# A minibinder for a Desulfovibrio phage morphogenesis protein

Our target is a phage morphogenesis protein from Desulfovibrio, or possibly one domain of it: MSGATLTLKYEDAELQRMASRLERALRRADYKPLLRDIGGSLRESTTLRFQQSKAPDGSTWPKSQRVLLFGGQTLILTGRLRDSIADAAPLVDATSVEVGTNVEYADAHQFGAVIPPHVIEPRNKKALMVPGVGPRRRVNHPGGEIQARPFLGLSVQDEAEISDLTERWLKKLVNI

We start from this 65-residue minibinder: QIIDKGGYTISSINGNLILKIKFKYPSKVFIEKILKYIKKKFGASDDDLKKIKKKLQSILKKIFQ

The binder's third strand pairs with the target's backbone at Thr95, Val97, Val99 and Thr101, and its side chains reach Phe111 and the loop from Phe151 to Leu154. Its two helices lie against target helices bearing Leu15, Glu23, Thr166 and Leu170.

Every structure and outcome here is a computational prediction, and none comes from an assay. We compare each variant with the baseline, the best design so far.

## Where strand 3 meets helix 1

We begin with Phe23→Lys, Phe30→Leu and Ile31→Val in the binder, and the variant is predicted to bind far more tightly. Phe23 touches the target's Leu34, whereas lysine lies against Tyr31, Leu35 and Thr95, keeping the backbone hydrogen bond to Thr95. Leu30 adds target Leu170 to Thr166 and Trp169, while position 31 makes no lasting contact. Binder Tyr25 also settles onto target Leu154 and Ile162. We cannot divide the credit here, and all three substitutions enter the baseline.

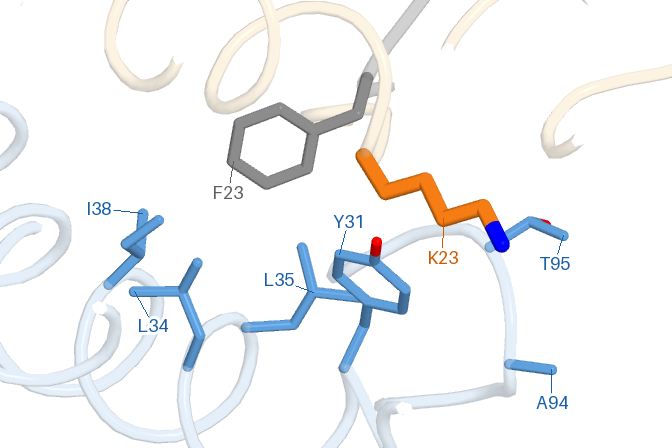
Phe23→Lys, with the old side chain gray, the new one orange and target residues including Tyr31, Leu35 and Thr95 blue. The close-ups each come from a single predicted structure, whose polar contacts are dashed; only those that persist from model to model count as bonds in the text.

Next, Lys23→Ile is predicted to destabilize the complex greatly. Isoleucine still meets the target's Tyr31 and Leu35, but stops packing against Thr95, and binder Tyr25 leaves Leu154 and Ile162. A side chain branched close to the backbone may sit awkwardly at this junction. Lysine stays.

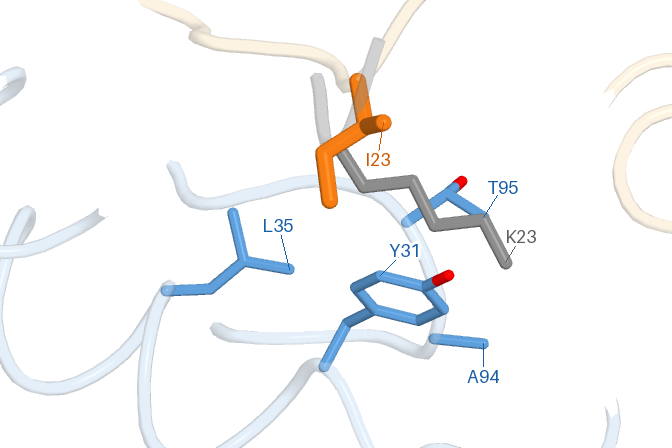
Lys23→Ile beside target Tyr31, Leu35 and Thr95.

## The strands and their neighbors

Tyr8→Phe, in strand 2, leaves predicted binding about the same. Either ring rests on the target's Leu154, so the hydroxyl seems dispensable. The baseline stands.

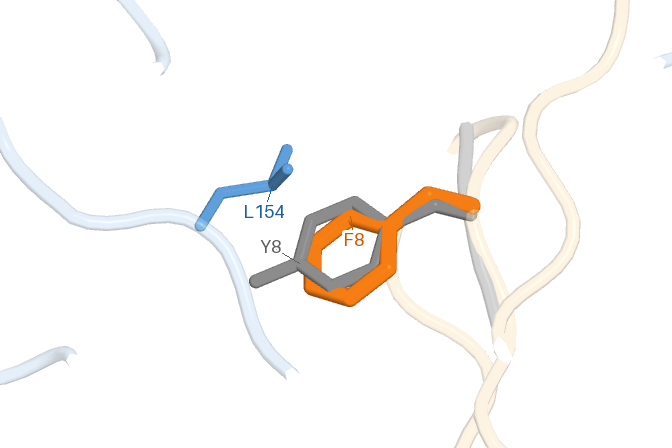
Tyr8→Phe beside target Leu154.

With Tyr8→His, Leu19→Met and Lys23→Ala together, the calculation again shows no real preference. Histidine keeps the contact with target Leu154, and methionine adds Leu42 to leucine's partners, Leu152 and Gly153. Alanine gives up Tyr31 but still touches Leu35 and Thr95. Position 23 may therefore not need a charge, although the other substitutions could mask a cost. None is carried forward.

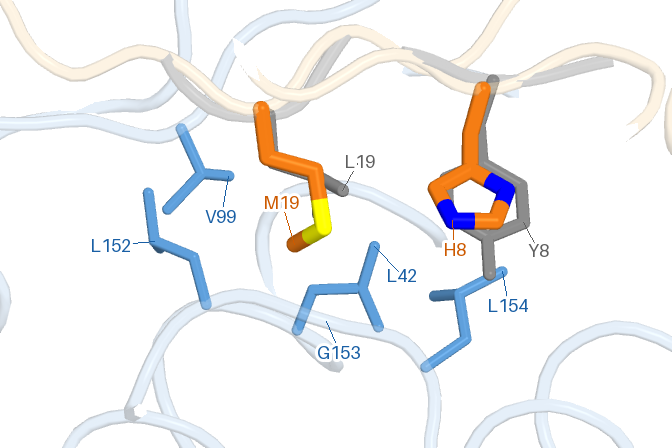
Leu19→Met and Tyr8→His near target Leu42, Leu152, Gly153 and Leu154.

Lys23→Phe restores the starting residue, and is predicted to bind much more weakly. The ring lies on the target's Leu34 and Leu35 instead of packing against Tyr31 and Thr95. As with isoleucine, binder Tyr25 loses its partners. We keep lysine, and this isolated reversal suggests that position 23 contributed to the first gain.

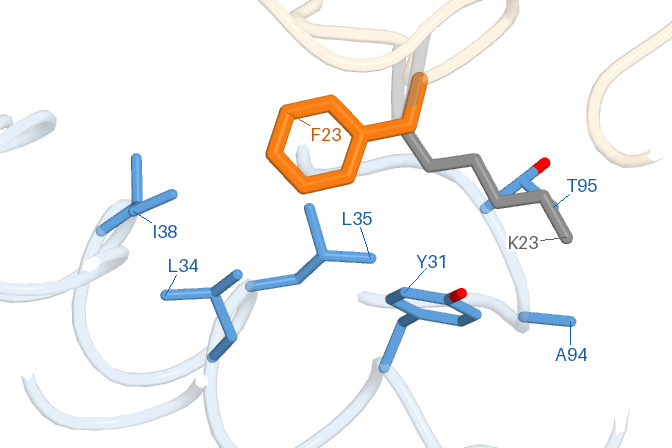
Lys23→Phe among target Tyr31, Leu34, Leu35 and Thr95.

For Leu19→Phe, the predicted stability hardly moves. The ring retains target Leu152 and Gly153 and adds Leu42 and Leu154, with the backbone still bonded to Val99. This hydrophobic patch apparently has room for a larger residue without rewarding it, so leucine remains.

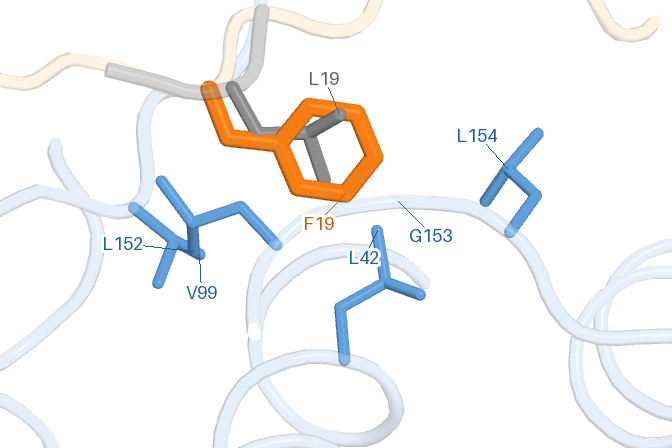
Leu19→Phe near target Leu42, Val99, Leu152 and Leu154.

## Helix 1 and the adjoining strands

Lys33→His is neither favored nor disfavored by the calculation. Lysine forms a salt bridge with the target's Glu167. Histidine gives that up, but stays against Glu167 and hydrogen-bonds to Ser163. One polar interaction plausibly compensates for another, and the baseline is unchanged.

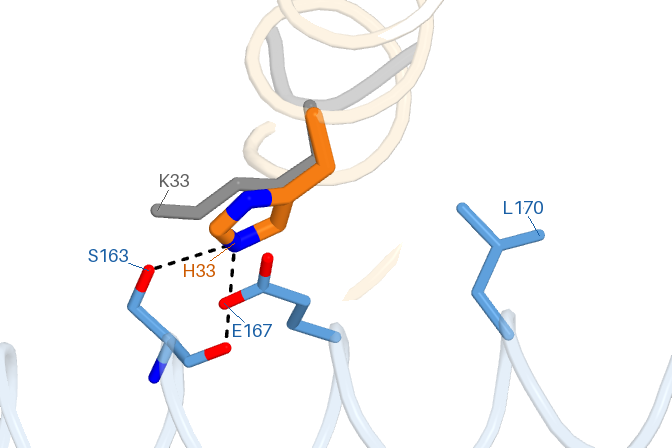
Lys33→His beside target Ser163 and Glu167.

The combination Leu19→Lys, Ile21→Phe and Tyr37→Trp is predicted to destabilize the complex severely. Lys19 abandons the hydrophobic patch for a salt bridge with target Asp107. Position 21, formerly against Ile38, Leu42, Val97 and Leu154, takes over the patch and the backbone bond to Val99. The strand has slipped by two residues, and binder Leu17 loses its bond to Thr101. Trp37 adds target Met18 and Val174 to Ile176.

A charge that resists burial could drive this slip, though no substitution is tested alone. We discard the set.

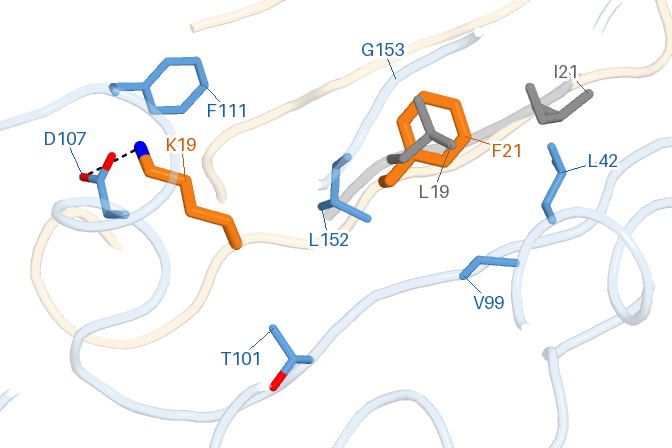
Ile21→Phe and Leu19→Lys near target Val99, Asp107 and Leu152, with the old binder laid onto the new pose.

Ile3→Phe, Tyr25→Trp and Lys33→Val give a variant predicted to bind more weakly. Position 3 stays on the target's Phe111, and Trp25 adds Glu159 to Leu154 and Ile162. Valine touches Glu167 but can offer neither lysine's salt bridge nor histidine's hydrogen bonds. That loss may matter, but the larger rings could also be responsible. The baseline holds.

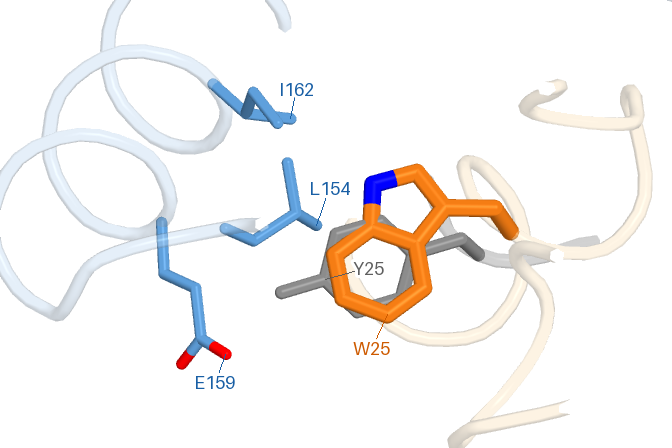
Tyr25→Trp beside target Leu154, Glu159 and Ile162.

## Along the two helices

In helix 2, Lys55→Phe, Ser58→Lys and Phe64→Glu are together predicted to stabilize the complex. Lys55 has no persistent partner in the baseline, whereas phenylalanine lies on the target's Ala19 and Glu23. Positions 58 and 64 make no steady contact before or after. Covering a small alanine and the carbon chain of a glutamate with a ring is a plausible source of the gain, but it is not isolated. All three join the baseline.

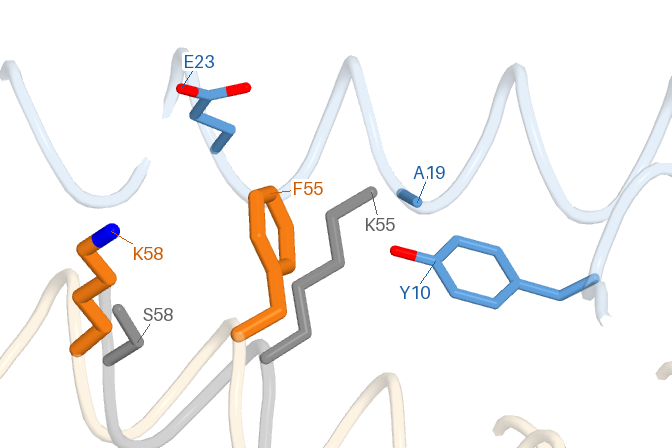
Lys55→Phe and Ser58→Lys, with target Tyr10, Ala19 and Glu23.

The calculation disfavors Val29→Leu, Leu30→Phe and Ile52→Leu as a group. Position 29 trades target Thr166 for Ile162 while keeping Ser163. Phe30 adds Tyr31 to leucine's existing partners, and position 52 keeps Tyr10 but loses Leu15. These are all hydrophobic exchanges, so shape may be the issue, though the contacts identify no single cause. We keep none of them.

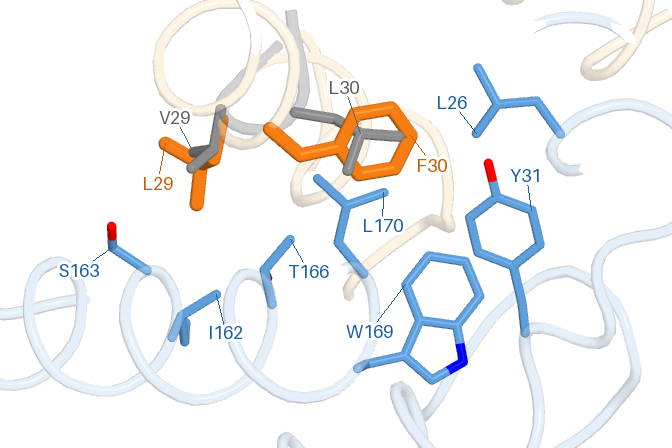
Leu30→Phe and Val29→Leu near target Tyr31, Ile162, Thr166 and Trp169.

Much weaker binding is predicted for Lys20→Ile, Lys23→Phe and Phe55→Lys. Ile20 keeps target Glu98 but loses Ser96. Phe23 again turns to Leu34 and Leu35, and Lys55 merely grazes Gln16 in place of Ala19 and Glu23. The binder shifts, pulling its Ile21 off the target's Ile38 and Val97. Phenylalanine at 23 is costly alone in the earlier baseline, so we cannot assume the other two substitutions do harm. The baseline is retained.

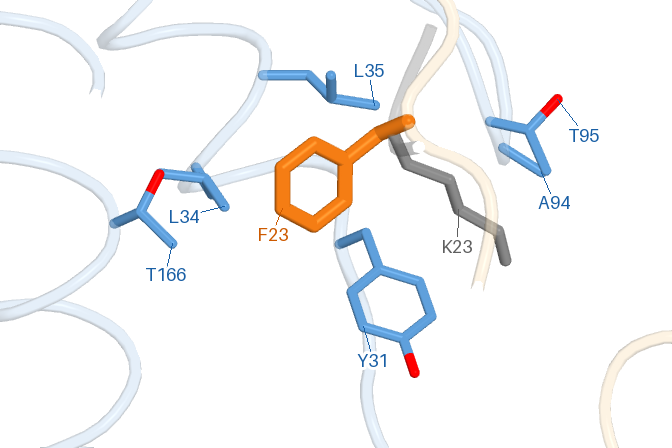
Lys23→Phe with target Tyr31, Leu34, Leu35 and Thr95.

Now Lys23→Trp, by itself, is predicted to bind more tightly. Like lysine, tryptophan packs against the target's Tyr31 and Thr95 and keeps the backbone bond. Binder Ile63 also gains Tyr31, although Ile21 and Pro26 lose some packing. The broad indole may cover this surface better than a flexible lysine.

Notice that lysine, alanine and tryptophan all pack against Thr95, while isoleucine and phenylalanine do not. Placement seems to count for more than size or hydrophobicity. Trp23 enters the baseline.

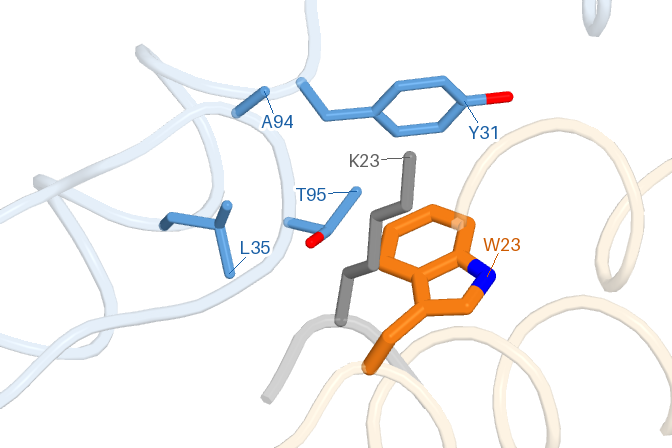
Lys23→Trp beside target Tyr31, Leu35 and Thr95.

## Strand 3 and the loop between the helices

Ile18→Arg, Leu19→Ile and Ala44→Asp are strongly disfavored by the calculation. Arginine turns a packing contact with the target's Glu98 into a salt bridge, and Ile19 adds Leu42 and Val99 to its packing partners. Position 44, in the loop, has no steady contact either way. However, the binder moves: its Ile21 stops packing on Val97 and Leu154, and its Tyr25 also leaves Leu154. The local gains may come at the expense of the overall fit, and we leave all three behind.

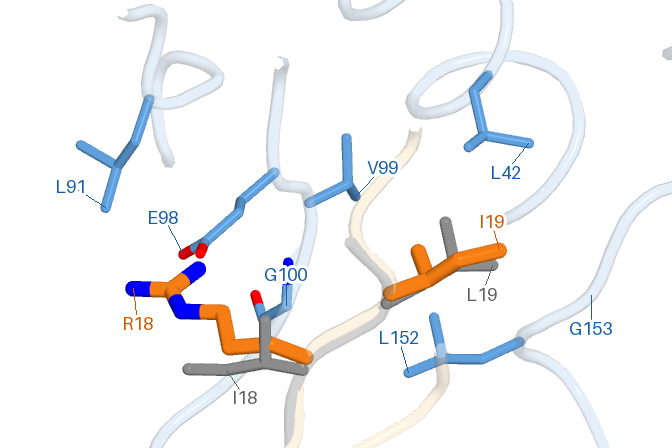
Leu19→Ile and Ile18→Arg near target Leu42, Glu98, Val99 and Leu152.

With Tyr8→Asp, Ser45→Asp and Asp48→Asn, the complex is predicted to be far less stable. Asp8 still touches the target's Leu154, while positions 45 and 48 have no lasting partners before or after. A carboxylate may suit that leucine less well than the rings of tyrosine, phenylalanine or histidine, but the contacts do not explain so large a loss. The baseline stays.

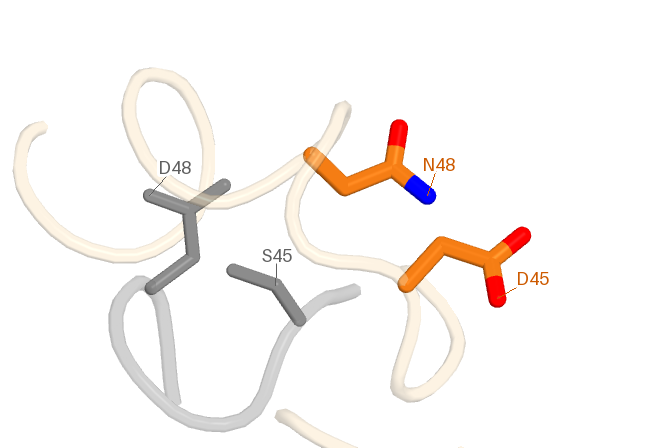
Asp48→Asn and Ser45→Asp, with the old binder laid onto the new pose and no target residue close enough to draw.

## The whole interface

The best design overall is the variant that introduces Trp23: QIIDKGGYTISSINGNLILKIKWKYPSKVLVEKILKYIKKKFGASDDDLKKIKKFLQKILKKIEQ

Relative to the start, it carries Phe23→Trp, Phe30→Leu, Ile31→Val, Lys55→Phe, Ser58→Lys and Phe64→Glu. It is predicted to bind far more tightly, with a confidently modelled interface.

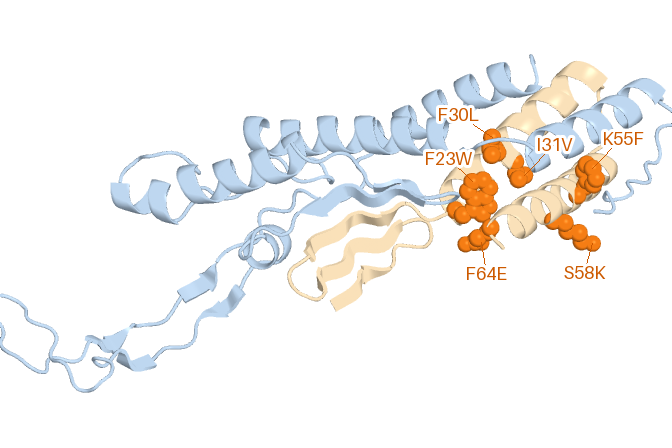
The final complex, with the target pale blue, the binder pale orange and the side chains that differ from the start as orange spheres.

So what does this target want? The predictions favor a strand held in register, with binder positions 17, 19, 21 and 23 bonded to the target's Thr101, Val99, Val97 and Thr95. Leu17, Leu19 and Ile21 supply its hydrophobic face, and phenylalanine also serves at 19. Position 23 is the most clearly sensitive: tryptophan against target Tyr31 and Thr95 does best, followed by lysine.

Around that strand, the favored design keeps a ring at 8 and Tyr25 on target Leu154, Leu30 against Trp169 and Leu170, and Phe55 over Ala19 and Glu23, though the last two are supported only in combinations. At 33, lysine or histidine provides a polar partner for the target's Glu167 or Ser163.

The predictions argue against isoleucine or phenylalanine at 23 and, less directly, against charges at 8 or 19. They also caution against gaining a salt bridge or extra packing if the strand slips or binder Ile21 and Tyr25 lose their seats on the target.